Researcher: The target is thioredoxin: MMVNEIKNSQQFEQQVLNSANPVFVDFWAECCGPCRSVSPVVEELSTEYDGKVDFVKINVDENGELAQKYSVFSIPTITIFKNGEVVSQKVGASTKESFKTMIDSALS
The starting antibody Fv is: VH: QVQLVQSGAEVRKPGASTKVSCKASGYTFTGAYYHWVRQAPGQGLEWMGIINPYNGVTTYAQKLQGRVTMTRDTSTSTVYMELSSLRSEDTAVYYCARGLTEGREDAYILGYWGQGTLVTVSS VL: QSVLTQPSSVSGTPGQRVTISCSGSSSNILFQDVNWYQQLPGTAPKLLIYGDNKPSSGVPDRFSGSKSGTSASLAISGLQSEDEADYYCAAYDALLRGLVFGGGTKLTVL

This is the structural model for those sequences.
């Protein structure tokens, strides 16, 4: 499983805040067209960066307090965490190449 | 047709508060996100914050945190911005604005704007 | 001072092409879409360009947007007297967690 679903604050702490790797977080929701177009791109990236970057997704309707904590109003929102801190963010859908640039910047 | 109609001009003294209203019509009120943006005389635009009218969740511009409160009343399709501890530099036209599309996409694209409300802070 | 930097003024004559620049950083323009707003004298701003280069409803083709790296540009071709206005670029900023605007550019049509 390349993209893990975060279902509560405990999983978020363990898999995102305490991760040894940078974490690519996809904030999404059901019935969101741009979210559906981004999902396969994120799956491809999770394979390409396996072992270097962890990939998770967070449903904002099921994790409202978490989405609020990180000021996620628009979906999809991509947030990269490194050492428990936000280091990059993209509001809205984007291309695979743009996401790769974000990830590579976080790894350098 | 989307319309945002704001309350009238106000004059306030330093240290007071002001509360500006923005009534929305022409669409489902809770289906889009609302912003407040202000403009001091002869100056540029300054973003103040965003509110989700469905659940009332807000985020404010960091420099205004602690002084600004945004609320809504779904029964009247109205969003509010209250700014406290007013100073002379808070004199500005205050605009409400709505995200371009209904739904949670394009929330930071300000597609529709109210007419503006002049708030004057003078001693 | 503004997070996004614009020239304070630009001028042109009818029929000419003018450009308005907008300079930002990796926390905003590099990864975030740039939007442009037009503010005619005495009126509220109106959305002109969104998604870097997409015209808002009713905006003539002579308005165009572009972005390269941390810089964006609004171009107005076939300049007309009614284009005289203030123009603002805007983007989400990931460090500030909110919208930021440029300082605005006053376009004068000579």
């Amino acid at each position: 499983m390349m993209v893990n679903e975060i279902k509560n604050s405990q999983q978020f702490e363990q898999q995102v805040l305490n991760s040894a790797n940078p974490v690519f977080v996809d904030f999404w929701a059901e019935c969101c067209g741009p979210c559906r177009s981004v999902s396969p791109v994120v799956e491809e990236l999770s394979t390409e960066y396996d072992g270097k970057v962890d990939f998770v997704k967070i449903n904002v309707d099921e994790n409202g307090e978490l989405a609020q904590k990180y000021s996620v109003f628009s979906i999809p929102t991509i947030t990269i965490f490194k050492n428990g801190e936000v280091v990059s963010q993209k509001v809205g859908a984007s291309t695979k190449e743009s996401f790769k640039t974000m990830i590579d910047s976080a790894l350098s | 047709q989307v319309q945002l109609v704001q309350s009238g001009a106000e004059v306030r003294k330093p240290g007071a508060s002001t509360k500006v209203s923005c009534k929305a019509s022409g669409y489902t009120f809770t289906g889009a996100y609302y912003h407040w943006v202000r403009q001091a005389p002869g100056q540029g635009l300054e973003w103040m914050g965003i509110i989700n009218p469905y659940n009332g969740v807000t985020t404010y511009a960091q420099k205004l945190q602690g002084r600004v409160t945004m609320t809504r009343d779904t029964s009247t399709s109205t969003v509010y911005m209250e700014l406290s501890s007013l100073r002379s530099e808070d004199t500005a036209v205050y605009y409400c604005a709505r995200g371009l599309t209904e739904g949670r996409e394009d929330a930071y694209i300000l597609g529709y704007w109210g007419q503006g409300t002049l708030v004057t802070v003078s001693s | 001072q503004s997070v996004l930097t614009q020239p304070s003024s630009v001028s042109g004559t009818p029929g000419q092409r003018v450009t308005i620049s907008c300079s930002g950083s990796s926390s905003n323009i590099l990864f975030q879409d740039v939007n442009w707003y037009q503010q005619l004298p005495g009126t509220a701003p109106k959305l002109l360009i969104y998604g870097d280069n997409k015209p808002s409803s009713g905006v003539p083709d002579r308005f165009s947007g572009s972005k390269s790296g941390t810089s964006a540009s609004l171009a107005i071709s076939g300049l007309q007297s009614e284009d005289e206005a203030d123009y603002y670029c805007a983007a989400y900023d990931a460090l500030l967690r909110g919208l930021v605007f440029g300082g605005g550019t006053k376009l004068t049509v000579l």
Where do they meet?

Modeller: VH surrounds target F73 and follows that loop through S74 and I75, also reaching P34 and D61. VL covers the target's Q89 to V91 strand and nearby helices. Numbering is sequential along each chain. Every structure and binding outcome here is computed, and none is measured.

Researcher: I can only afford variants that improve binding. Does VH V57R+T59H qualify? Both original residues touch target F73, and V57 also meets target Q68.

Modeller: It doesn't; predicted binding is flat, so the starting design stays. VH H59 hydrogen-bonds to target S71, but VH R57 only grazes the surface and VH N52 loses its packing against F73. These changes may cancel.

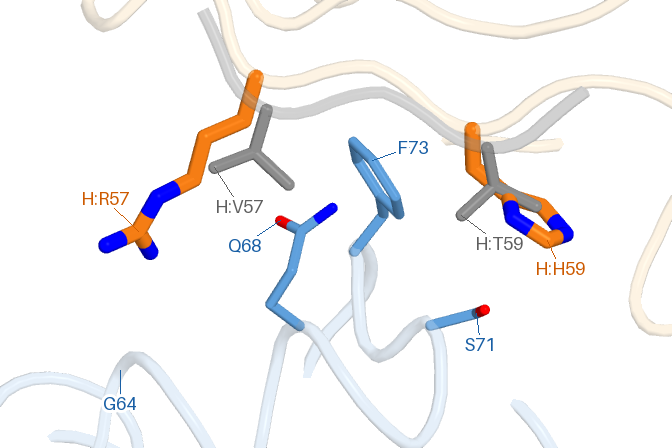
VH V57R+T59H is shown by target G64, Q68, S71 and F73, with old side chains gray, new ones orange and the target's blue. Only one of the repeated predictions is pictured each time, with dashes for its possible hydrogen bonds; the text goes by what most predictions agree on, which may be fewer bonds.

Researcher: Claim: VH I50W+N52L with VL F31I+R97Y binds better. Both VH positions touch target F73. VL F31 lies against target T101 and M102, and VL R97 hydrogen-bonds to target K69's backbone. Agree or disagree?

Modeller: Disagree; it is predicted to bind far worse. VH L52 leaves F73, VL I31 trades target T101 for K90, and VL Y97 lacks the backbone bond. Any of these losses could contribute.

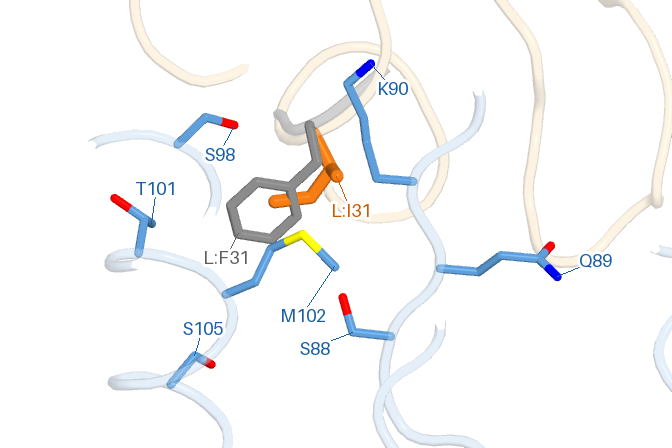
VL F31I is shown near target K90, T101 and M102.

Researcher: Consider VH V57R+T59D with VL L30R+Q32N. The VH pair touches target F73, VL L30 has no stable contact, and VL Q32 hydrogen-bonds to the target backbone at Q89 and V91. Does this raise, lower or preserve binding?

Modeller: It raises predicted binding and becomes the best design so far. VH R57 now hydrogen-bonds to target Q68 and the V72 backbone, and VH D59 to target S71. VL N32 keeps the strand bonds with a shorter amide, while VL R30 brushes target S105. The added bonds plausibly help, though no mutation is isolated.

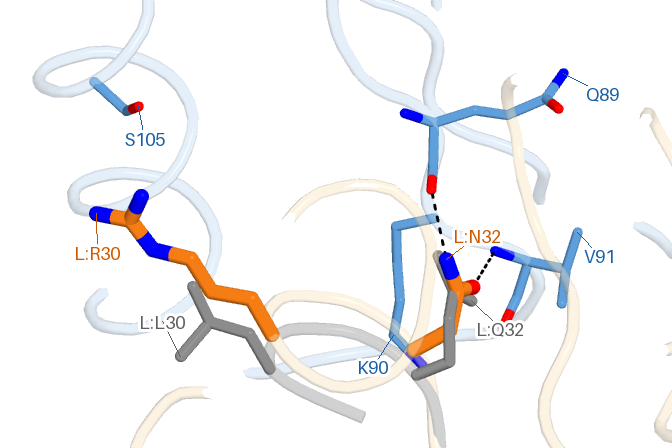
VL L30R+Q32N is shown with target Q89, K90, V91 and S105.

Researcher: Is VH Y54K+R57V+D59T+T101G worth my budget? It reverts the two newly bonding residues, while VH Y54 and T101 have no lasting contacts.

Modeller: It isn't; predicted binding goes down. VH V57 and T59 still touch target F73 but make no hydrogen bonds to the target, which probably matters. The other two positions remain out of contact.

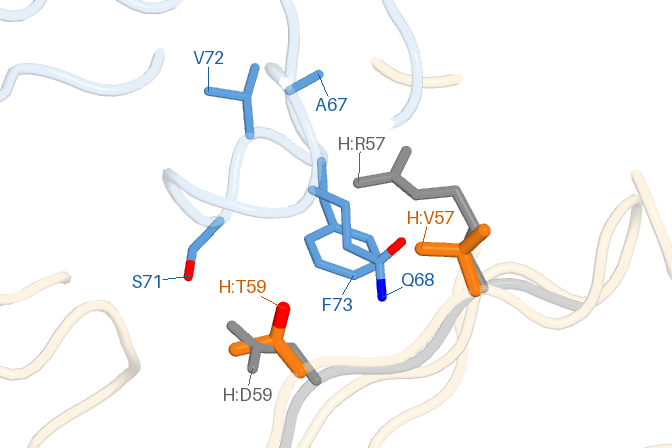
VH R57V+D59T is shown beside target Q68, S71, V72 and F73.

Researcher: Claim: VH G31D+N52E+D59H beats the best design so far. G31 has no steady partner, N52 skims target F73, and D59 bonds to target S71. Agreed?

Modeller: Agreed, it is predicted to bind better, and all three carry forward. VH E52 rests against F73, and VH H59 keeps the S71 bond while adding packing there. VH D31 finds no partner. A snugger fit around the loop may explain the gain.

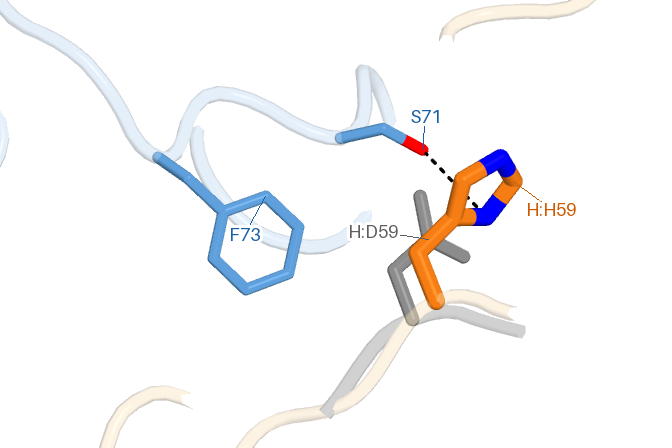
VH D59H is shown with target S71 and F73.

Researcher: Consider VL R30A+N32L+R97Y. R30 grazes target T101 and S105, while N32 and R97 make their bonds to the target backbone. Which way does binding move?

Modeller: Sharply down in the prediction, and no reliable bound arrangement emerges. Leucine cannot replace an amide's hydrogen bonds, and VL R97Y also features in the earlier large drop, so both are suspects.

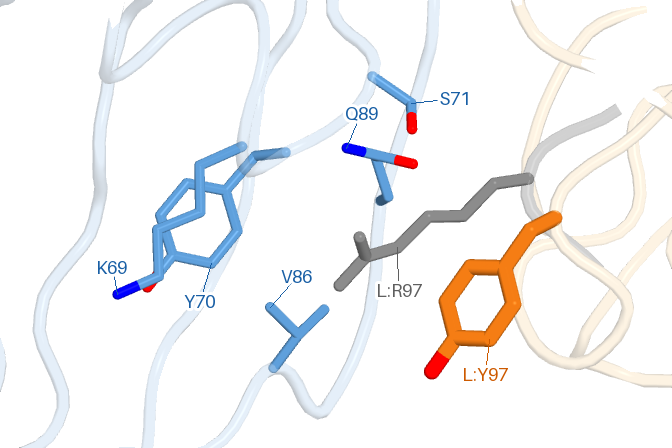
VL R97Y is overlaid on the earlier design's pose, near target K69, Y70 and S71.

Researcher: Does VH R57H+A107V+Y108M qualify as an improvement? R57 bonds to target V72's backbone, A107 touches target S74, and Y108 spans target S74 and V91.

Modeller: It doesn't; predicted binding falls steeply. VH H57 retains only target Q68, VH M108 makes glancing contact, and VH Y33 loses its bond to target F73's backbone. New packing between VH V107 and F73 apparently cannot compensate.

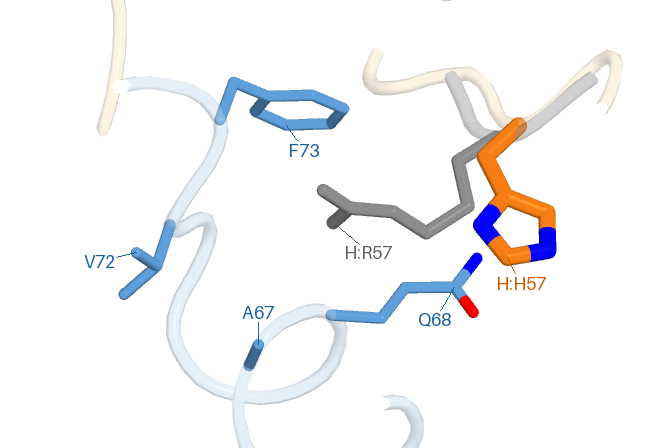
VH R57H is shown near target Q68, V72 and F73.

Researcher: Claim: VH Y33W+R57N+R104I+D106K is better. Y33 and R57 bond to the target backbone at F73 and V72. R104 forms a salt bridge with target D61, and D106 skims target S74. Do you agree?

Modeller: No; it is predicted to bind far worse. Its placement is too uncertain to read contacts. Isoleucine cannot form that salt bridge, which is one possible cause among several.

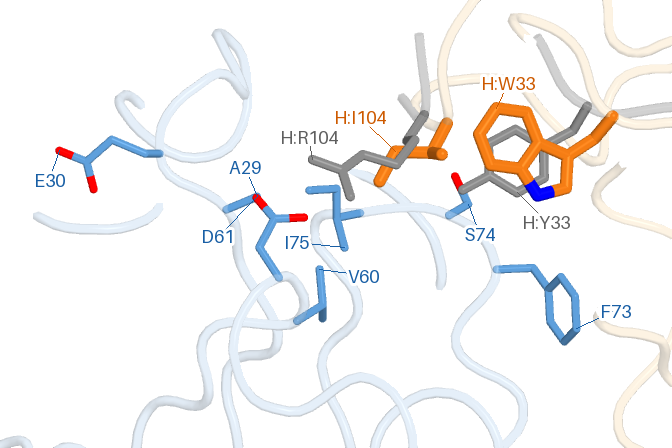
VH Y33W+R104I is shown with target D61, F73, S74 and I75.

Researcher: Consider VH I50V+T58Y with VL N32P. VH I50 sits against target F73, VH T58 grazes target Q68 and F73, and VL N32 bonds to the strand. Up, down or unchanged?

Modeller: Far down, by prediction, again without a dependable pose. Proline removes the side-chain amide and constrains the loop, which could undo the strand bonds, although the VH mutations may contribute.

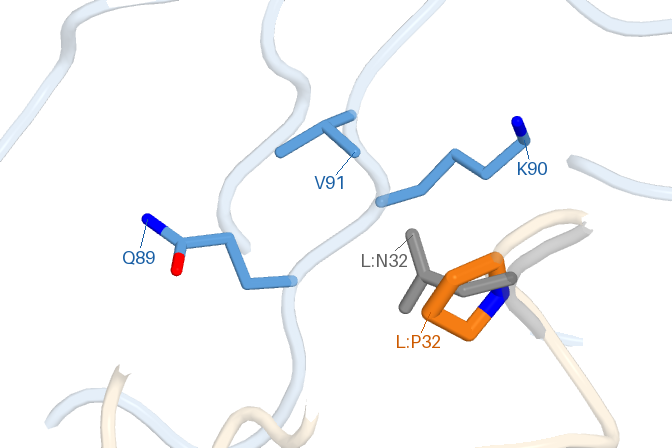
VL N32P is overlaid on the earlier design's pose, beside target Q89, K90 and V91.

Researcher: Would VH Y33W+D106T with VL Y92F earn a place in my budget? VH Y33 bonds to target F73's backbone, VH D106 skims target S74, and VL Y92 hydrogen-bonds to target Q89.

Modeller: No; predicted binding drops. VH W33 and VL F92 keep their packing but lose those bonds, and VH R57 loses its bond to target V72. New bonds from VH H59 and Y108 to the target backbone seem insufficient to offset this.

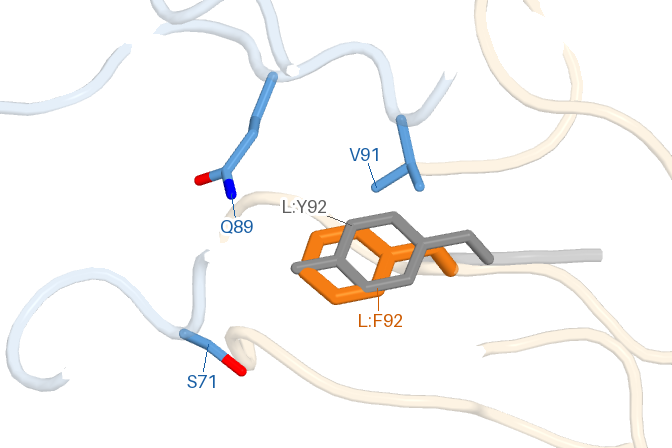
VL Y92F is shown with target S71, Q89 and V91.

Researcher: Claim: VL D33N+Y92F improves binding. D33 makes a salt bridge with target K90, and Y92 bonds to target Q89. Agree or disagree?

Modeller: Disagree; modelled binding is worse. Neutral VL N33 hardly reaches K90, and VL F92 lacks the hydroxyl for Q89. Either loss could be responsible, despite a new bond from VL F31's backbone to K90.

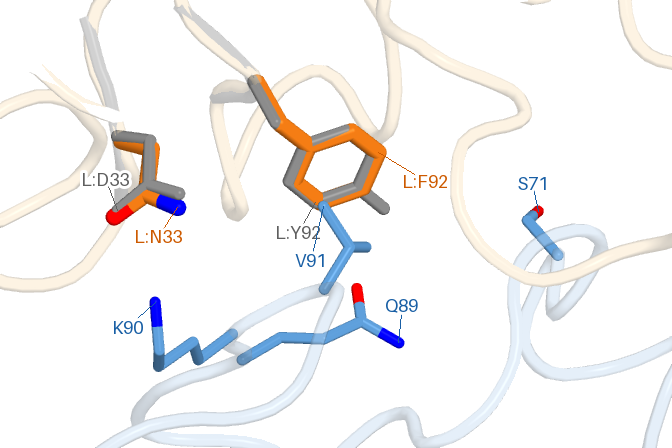
VL D33N+Y92F is shown by target Q89, K90 and V91.

Researcher: Consider VH Y33H+E105H. Y33 touches target F73 and bonds to its backbone, while E105 lies against target P34. What happens to binding?

Modeller: It rises in the prediction, making this the best design so far. Both histidines preserve those contacts. VH R57 regains its bond to target Q68, while VH R104 loses a backbone bond to target S74. The contacts don't clearly explain the gain.

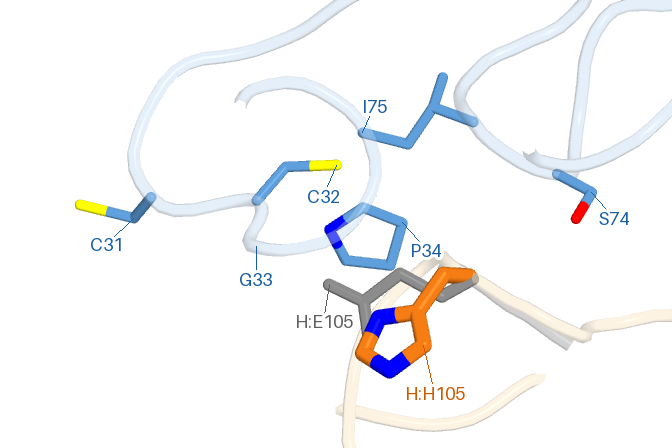
VH E105H is shown near target C31, C32, G33 and P34.

Researcher: Does VH H33Y+R57V merit the expense? H33 bonds to target F73's backbone, and R57 to target Q68 and the V72 backbone.

Modeller: It doesn't; predicted binding declines. VH Y33 keeps its bond, whereas VH V57 offers only packing. That suggests arginine helps here, but this round cannot separate the two reversions.

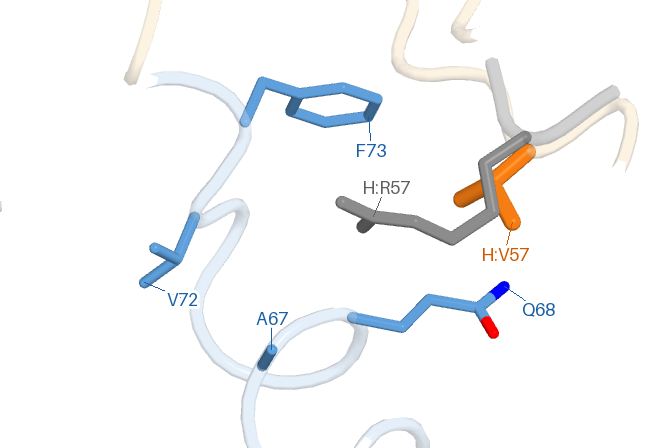
VH R57V is shown beside target Q68, V72 and F73.

Researcher: Claim: VH T58A+R104D+D106Y binds better. T58 brushes target Q68 and F73, R104 pairs with target D61, and D106's backbone now bonds to target S74. Your verdict?

Modeller: Disagree; it is predicted to bind far worse. VH D104 keeps the backbone bond to target I75 but loses the salt bridge, and its negative charge may repel D61. VH positions 106 and 107 also lose their bonds to S74, though 104 gains one.

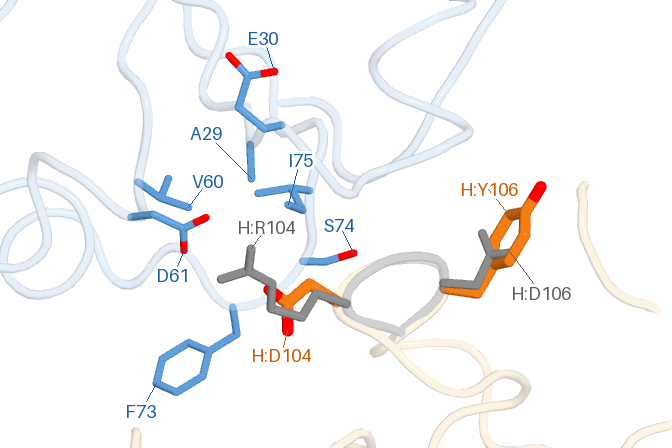
VH R104D+D106Y is shown with target E30, D61, S74 and I75.

Researcher: Which design comes out best overall?

Modeller: The one carrying VH G31D+Y33H+N52E+V57R+T59H+E105H and VL L30R+Q32N. It is predicted to bind far better than the start, with a confidently modelled interface: VH: QVQLVQSGAEVRKPGASTKVSCKASGYTFTDAHYHWVRQAPGQGLEWMGIIEPYNGRTHYAQKLQGRVTMTRDTSTSTVYMELSSLRSEDTAVYYCARGLTEGRHDAYILGYWGQGTLVTVSS VL: QSVLTQPSSVSGTPGQRVTISCSGSSSNIRFNDVNWYQQLPGTAPKLLIYGDNKPSSGVPDRFSGSKSGTSASLAISGLQSEDEADYYCAAYDALLRGLVFGGGTKLTVL

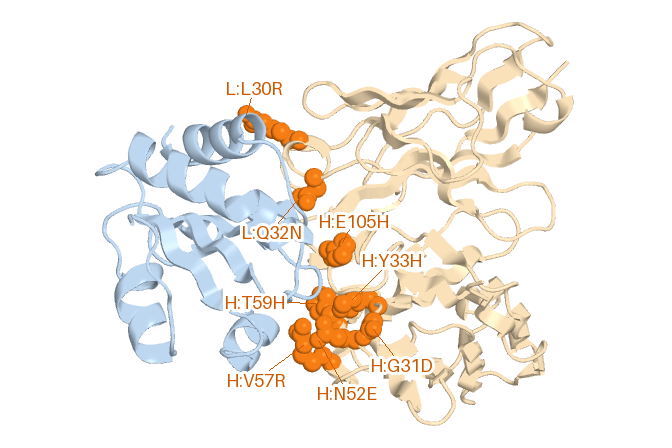
The whole final complex is shown with the target pale blue, the binder pale orange and side chains changed from the start as orange spheres.

Researcher: So what does this target want from a binder?

Modeller: The predictions favor enclosing target F73 with VH H33, I50, E52, R57 and H59, with 33 and 57 also hydrogen-bonding to the loop's backbone. Nearby, they favor VH backbone bonds to target S74 and I75, VH H105 against target P34, and aromatic VH Y108 against target S74 and V91.

They also favor complementary charges: VH R104 for target D61, and VL D33 for target K90. Elsewhere in VL, they favor an amide at 32 for the strand backbone, tyrosine at 92 for target Q89, phenylalanine at 31 against the helix, and arginine at 97 for target K69's backbone.

Because mutations come in groups, these individual preferences are inferences. The predictions argue against breaking either salt bridge, putting leucine or proline at VL 32, or trading hydrogen-bonding side chains for ones that only pack.